The target is ribonuclease P protein component 4 from *Candidatus* Methanomassiliicoccus intestinalis.

Target sequence: MTKKRISSKEIRHISIDRINTLMQMARNESRYGNYIRSKRYVELARKISNKTKTSIPKGDLYCKTCLSPLIPGMNCRVRLNSGHLCIHCLNCGKIIRTSYAYKKSD

Starting minibinder sequence: QITEEIFEEINEKFQKALNILEAIKTGGKAEAAKLLGLDDEDDEDEIFEKALDLLEKFEKTFEKIIEEVDKEEQ

Folding the sequences together gives this model.
């Protein structure tokens, strides 16, 4: 072990990695039908994001209402309507609309 | 002053909690329960909740370290 001081940048990178890991575990549980466990992982990822003031990565989509991880083609539908991205959570029915500023479009 | 050694110790505890959660999936609930000190527990949902509580506890400790490092870097 070294006595090297660790920087806040290195530590925040680990927070982002932990959020990604938890969201990946949530998606895996959802794919196998373990929806209660899936929600628990999303809840923890949100707590980490809030407390460490780190953003949940854009690739880790989830429904803010029911806390399900969003997996296109499985538990949500993604539509591009007139410059808006619309995500319909099939678990709770919430519709998430965002402006054309979303870069992932078809 | 937060050193790399102190940080690594806390990170290892977080990884241990993750390993217990993986053991539920791959090694079964008995192995996970043993690692948690919950001998004879056979309710997989209870074992999962205990492992997740442990993970959250270590994450809270990690969050306090982030706050201390931020103050030291002013």
């Amino acid at each position: 072990m070294t006595k090297k001081r660790i920087s806040s940048k290195e530590i925040r990178h680990i927070s982002i990695d932990r959020i990604n890991t938890l969201m990946q575990m949530a998606r895996n549980e959802s794919r196998y039908g373990n929806y209660i466990r899936s929600k628990r992982y999303v809840e923890l990822a949100r707590k980490i994001s809030n407390k460490t003031k780190t953003s949940i990565p854009k690739g880790d989509l989830y429904c803010k209402t029911c806390l399900s991880p969003l997996i296109p083609g499985m538990n949500c539908r993604v539509r591009l309507n007139s410059g808006h991205l619309c995500i319909h959570c099939l678990n709770c029915g919430k519709i998430i609309r965002t402006s054309y500023a979303y870069k992932k479009s078809d | 002053q937060i050193t790399e050694e102190i940080f690594e110790e806390i990170n290892e505890k977080f990884q241990k909690a993750l390993n217990i959660l993986e053991a539920i999936k791959t090694g079964g609930k008995a192995e996970a329960a043993k690692l948690l000190g919950l001998d004879d527990e056979d309710d997989e949902d209870e074992i999962f909740e205990k492992a997740l509580d442990l993970l959250e506890k270590f994450e809270k400790t990690f969050e306090k370290i982030i706050e201390e490092v931020d103050k030291e870097e002013q």

All structures and binding outcomes here are computed predictions, not measurements.

## Step 1: positions 7 and 73

F7->Y/E73->Q leaves predicted affinity about level with the starting design, which remains the baseline, the best design so far. Tyrosine keeps the phenylalanine's contacts with target I6 and I14 but loses I11. Glutamine still touches target S8, without the glutamate's hydrogen bonds. New packing elsewhere, including binder I2 against target I6, may offset these losses.

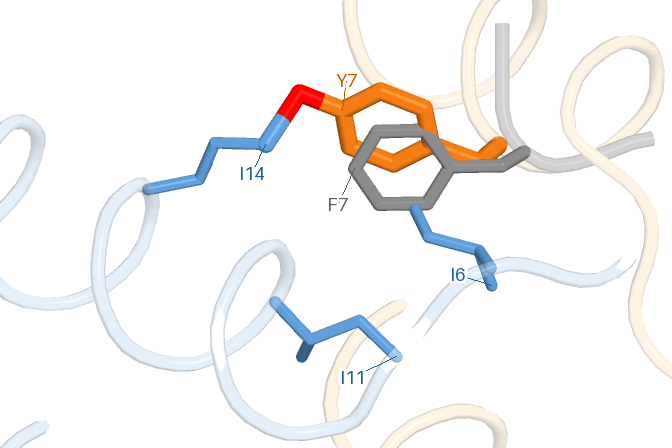
F7->Y beside target I6, I11 and I14, with the old side chain gray, the new one orange and target residues blue. Dashes in these pictures mark polar contacts in a single prediction; a bond that most other predictions lack is treated as absent in the text.

## Step 2: position 73

E73->D ranks about the same and is not kept. The shorter aspartate still hydrogen-bonds to target S8, but gives up the bond to its backbone and the packing against S7 and S8. This end of the binder's third helix seems tolerant of small polar changes.

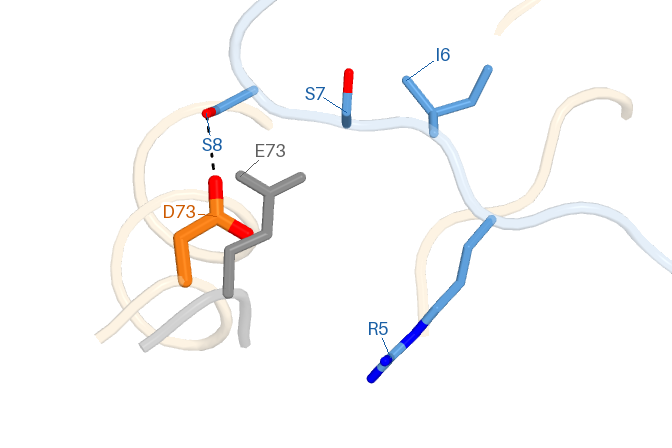
E73->D beside target R5, I6, S7 and S8.

## Step 3: positions 4, 48 and 69

E4->D/F48->Y/V69->A is predicted to weaken binding greatly. In the baseline, binder E4 pairs its backbone with target K4, binder F48 lies against target R37, R40 and Y41, and binder V69 meets target S8 and I11. The variant cannot be placed reliably on the target, so its contacts are unknown and no single substitution can be blamed.

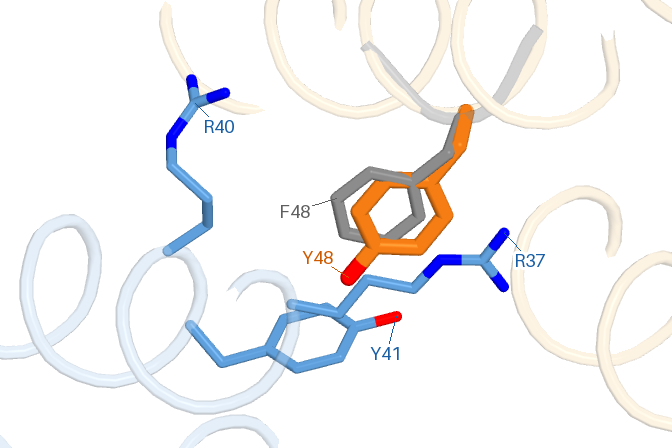
F48->Y near target R37, R40 and Y41, with the variant laid onto the baseline's pose.

## Step 4: positions 8, 48 and 53

Predicted affinity falls with E8->F/F48->Y/D53->Q. The new tyrosine hydrogen-bonds to target Y41 but no longer rests on R40. Binder position 8 makes no lasting contact in either form, and position 53 loses only a glancing one with target R40. The tyrosine, shared with step 3, is the likeliest cause, though it is not tested alone.

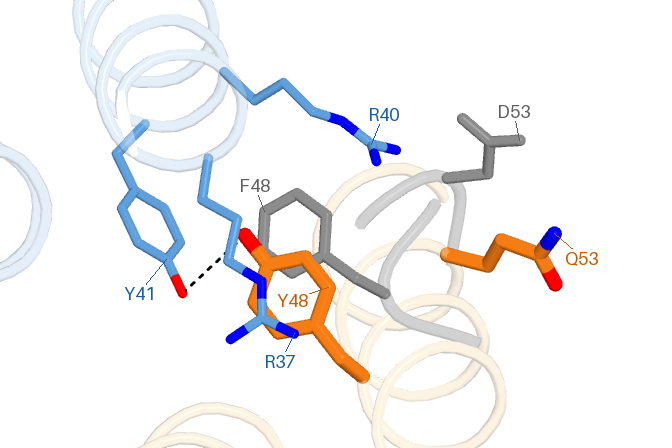
F48->Y and D53->Q with target R37, R40 and Y41.

## Step 5: positions 53, 62 and 72

D53->V/F62->Y/E72->Q ranks worse. Binder F62 lies across target I11, I14, S15 and R18, whereas tyrosine leaves this patch for T52, perhaps because its hydroxyl is awkward to bury. Glutamine at 72 forfeits a salt bridge with target R5, and valine at 53 finds no steady partner. Either the displaced ring or the lost charge could matter.

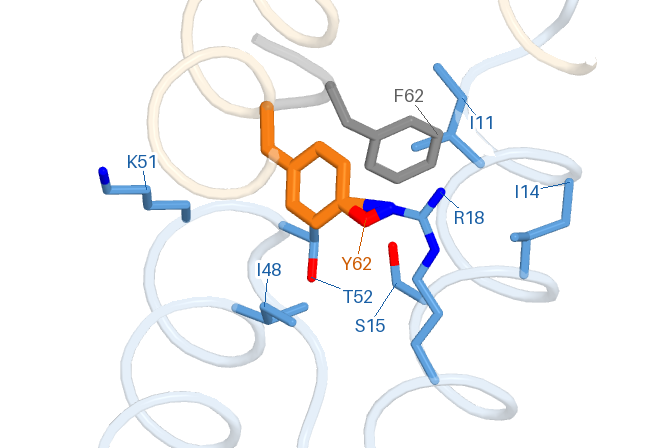
F62->Y among target I11, I14, S15, R18 and T52.

## Step 6: positions 48, 52 and 63

F48->M/L52->M/E63->D is computed to be unfavorable. Methionine at 48 holds target R37 but loses R40 and Y41, and binder E44 loses its salt bridge to target R37. The residues at 52 and 63 keep their partners. Suspicion therefore falls on position 48, where a flexible chain may be a poor replacement for a flat ring.

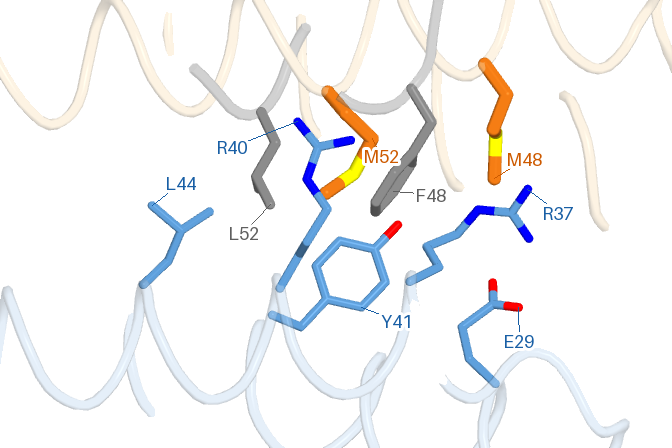
L52->M and F48->M with target R37, R40, Y41 and L44.

## Step 7: positions 5, 7 and 8

E5->Q/F7->W/E8->V is predicted to weaken binding. Tryptophan touches target I6 and I14 but not I11. Tyrosine did likewise in step 1 with no overall penalty, so that loss is not a sufficient explanation. Binder positions 5 and 8 have no steady partners, although removing their acids could reduce long-range attraction to this arginine- and lysine-rich target.

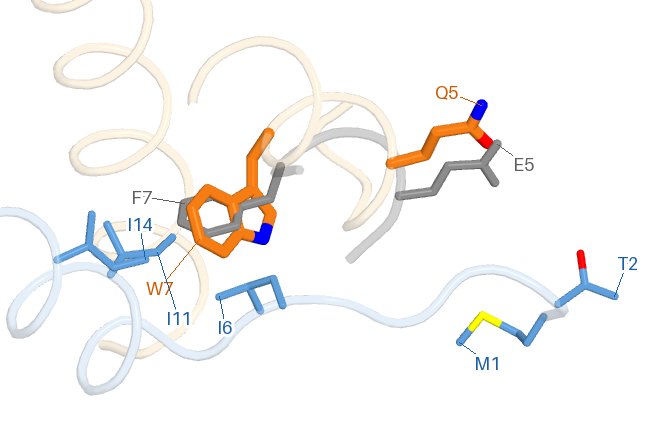
F7->W and E5->Q with target I6, I11 and I14.

## Step 8: position 69

On its own, V69->A ranks worse. Valine spans target S8 and I11, while alanine reaches only S8. The lost hydrophobic contact plausibly matters in this baseline, even though binder I66 gains packing against target R12 and binder D70 a hydrogen bond to target S8.

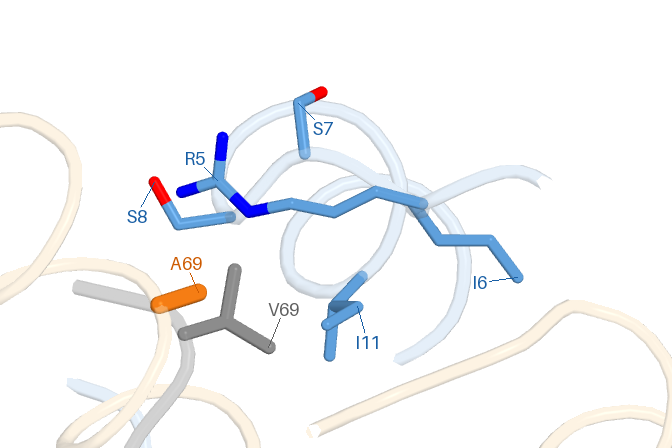
V69->A beside target I6, S7, S8 and I11.

## Step 9: position 52

Predicted affinity rises with L52->M, which becomes the baseline. Methionine lies against target R40 and Y41 just as leucine does, so the local contacts do not explain the gain, though an unbranched chain may settle more easily there. Farther off, binder I2 gains a backbone hydrogen bond with target I6, while binder E59 loses its salt bridge to target R18. The result suggests that the other substitutions were responsible for the decline in step 6.

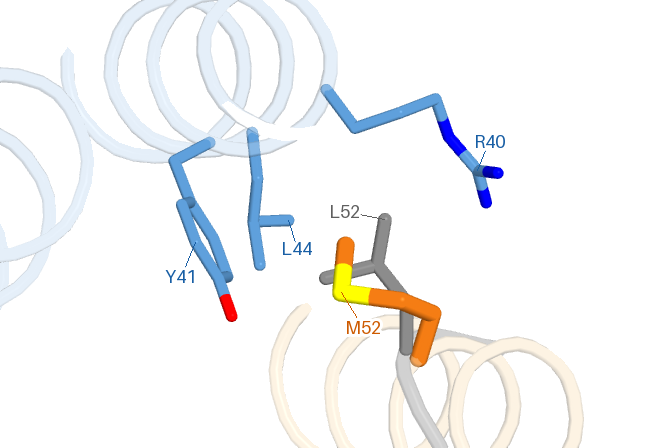
L52->M with target R40, Y41 and L44.

## Step 10: position 22

E22->Q makes little difference to predicted binding, and the baseline stands. Glutamine settles against target M25, which glutamate only grazes. An added contact does not necessarily improve a design.

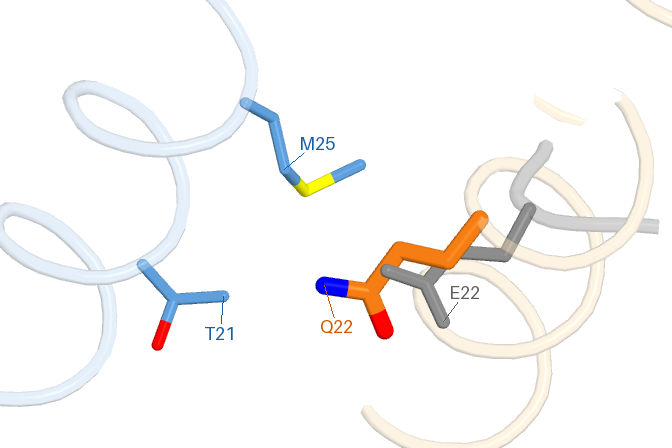
E22->Q near target T21 and M25.

## Step 11: position 21

L21->I is computed to be unfavorable. Leucine bridges target M25 and Y41, but its isomer keeps only Y41. Isoleucine branches closer to the backbone, which probably alters its reach and also suits a helix somewhat less well.

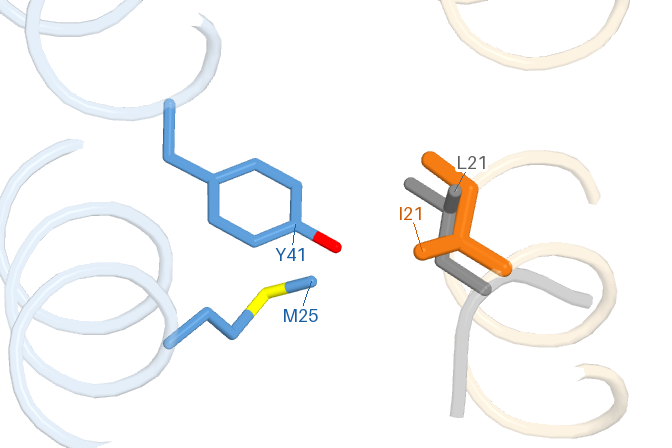
L21->I with target M25 and Y41.

## Step 12: positions 1, 70 and 72

With Q1->G/D70->R/E72->L, predicted affinity falls. In this baseline, binder D70 only brushes target S8 and R12. Arginine reaches the backbone of target K51 and T52 and hydrogen-bonds there, but brings its positive charge close to K53. Binder positions 1 and 72 make little or no contact before or after. Repulsion and the removal of two acids are both plausible causes.

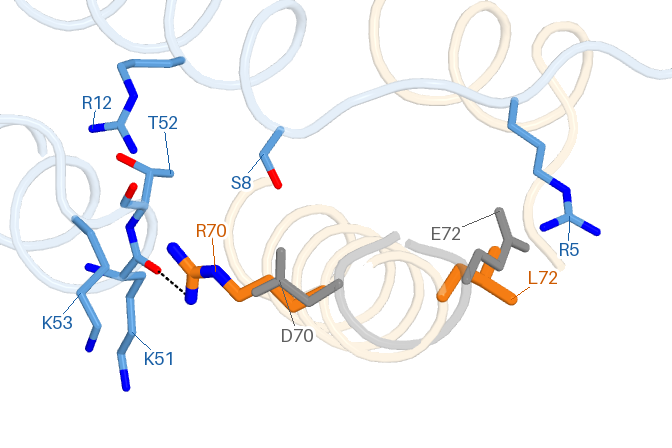
D70->R and E72->L with target R5, R12, K51, T52 and K53.

## Step 13: positions 11 and 25

N11->D/K25->Q is predicted to strengthen binding, and both substitutions enter the baseline. Aspartate turns the asparagine's hydrogen bonding with target R18 into a salt bridge, giving that arginine an acidic partner again after the loss in step 9. Glutamine trades the lysine's salt bridge with target E29 for hydrogen bonds to E29 and the backbone of M25. Both fit their surroundings chemically, and the credit cannot be divided.

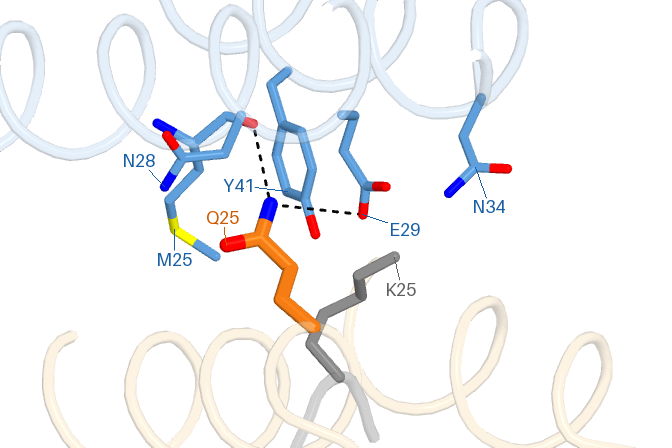
K25->Q beside target M25, N28 and E29.

## Step 14: position 62

F62->V ranks level with the baseline and is not adopted. By now the phenylalanine has no steady target contact, and the smaller valine finds target T52. Binder F14 and F58 gain packing against target L22 and I48, respectively, but binder I2 and E4 lose their backbone hydrogen bonds to the target's N-terminal loop. The gains and losses may cancel.

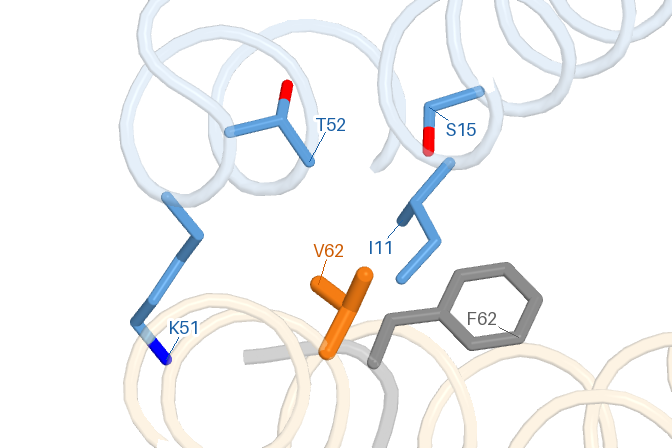
F62->V with target I11, S15, K51 and T52.

## Step 15: positions 4, 28 and 62

E4->L/G28->D/F62->V ranks better, and all three substitutions are carried forward. Binder E4 forms a salt bridge and a backbone hydrogen bond with target K4, but also sits near the like-charged target E10. Leucine gives up those bonds and keeps the packing against target K4 and I6, free of repulsion.

Valine again meets target T52. Since it was neutral alone, the gain appears to need at least one of the other substitutions. Leucine offers the more direct explanation, but binder D28, despite having no steady contact, could act through charge or loop shape.

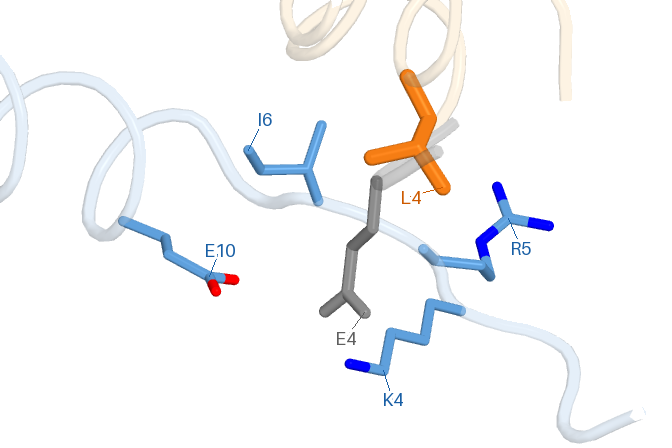
E4->L with target K4, R5, I6 and E10.

## Step 16: position 69 again

This time V69->A leaves predicted affinity essentially unchanged, and valine stays. Valine now rests on target I6, S7 and S8, which alanine only skims. Unlike in step 8, it has no firm contact with target I11 to lose, which may be why the same substitution costs less here.

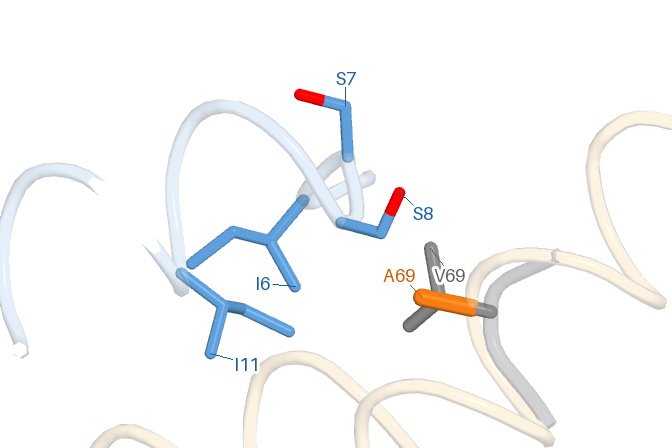
V69->A near target I6, S7, S8 and I11.

## Step 17: positions 49, 62 and 66

Predicted affinity falls sharply with E49->Q/V62->H/I66->W. Glutamine reduces a salt bridge with target R40 to a hydrogen bond, and histidine loses the valine's contact with target T52. Tryptophan keeps target I11 and T52 but exchanges R12 for K51 and K53. Binder F14 also parts from target L22 and I48, hinting that added bulk shifts the helices, though the three effects cannot be separated.

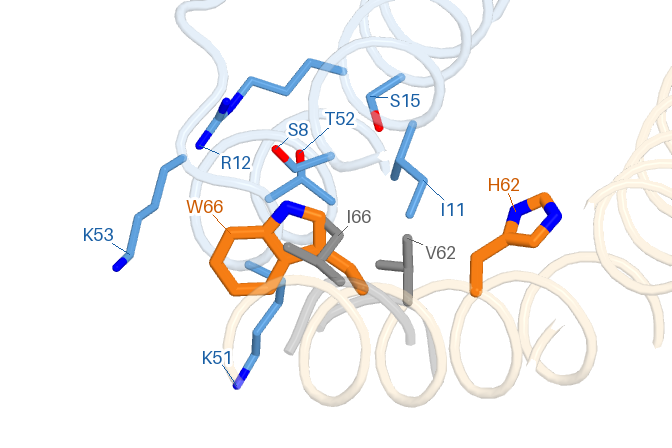
I66->W and V62->H with target I11, R12, K51, T52 and K53.

## Step 18: positions 4, 44 and 55

L4->E/E44->G/L55->F is computed to be strongly unfavorable. The restored glutamate lies against target R5 and I6 instead of K4 and I6. Glycine replaces a salt bridge to target R37 with a backbone hydrogen bond and may loosen its own helix. Phenylalanine adds target L22 to the leucine's contact with L44, while binder M52 slips off target Y41. Any of these changes could contribute.

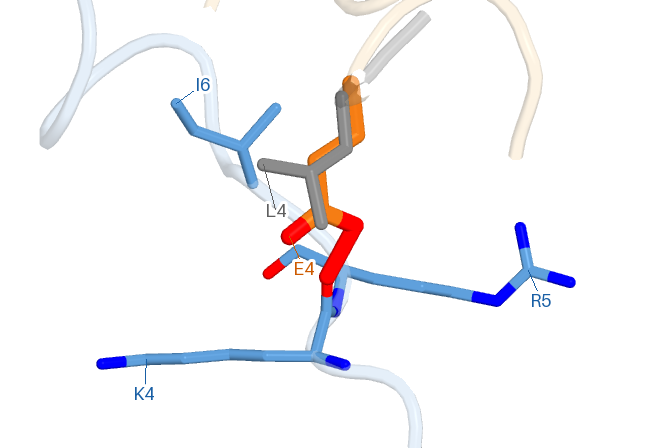
L4->E beside target K4, R5 and I6.

## Step 19: positions 1, 18 and 25

Q1->N/L18->T/Q25->E ranks about the same, so the baseline is retained. Asparagine merely grazes the target's N-terminal loop, and threonine keeps target T21 while adding M25. Glutamate loses the glutamine's hydrogen bonds and sits near the like-charged target E29, though it gains contact with target Y32. Either the new packing compensates or those bonds contribute little.

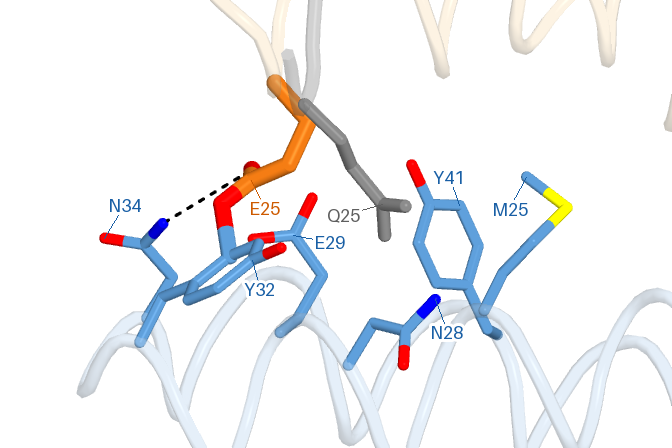
Q25->E with target M25, E29 and Y32.

## The final design and what the target favors

The best design is the baseline from step 15, carrying E4->L/N11->D/K25->Q/G28->D/L52->M/F62->V. It ranks far better than the start, and its interface is predicted with confidence.

Final sequence: QITLEIFEEIDEKFQKALNILEAIQTGDKAEAAKLLGLDDEDDEDEIFEKAMDLLEKFEKTVEKIIEEVDKEEQ

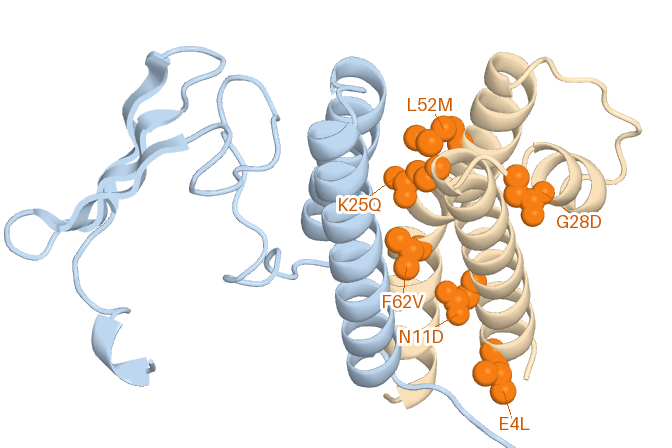
The final complex, with the target pale blue, the binder pale orange and side chains that differ from the start as orange spheres.

The predictions favor closely fitted hydrophobic side chains along the binder's first and third helices. Methionine at 52, against target R40 and Y41, is the only gain shown by a single substitution. Leucine is preferred to isoleucine at 21. Phenylalanine appears best kept at 48, against target R37 and Y41, and at 7, against target I6, I11 and I14, although tyrosine seems tolerated at 7. Binder F14, L55, F58, V62 and I66 extend this nonpolar face.

Around it, the predictions favor acids facing the target's basic residues: binder D11 for target R18, binder E44 and D45 for target R37, binder E49 and E56 for target R40, and binder E59 for target K51. Near the target's own acids, E10 and E29, the best design uses uncharged leucine at 4 and glutamine at 25, though glutamate appears tolerated at 25. Binder positions 22 and 73 accept conservative changes, while the need for valine at 69 depends on the rest of the design.

The predictions argue against tryptophan at 7 or 66, polar rings at 62, arginine at 70, and removal of the acids at 44 and 49. Each of these was tried only alongside other substitutions, so each warning remains an inference.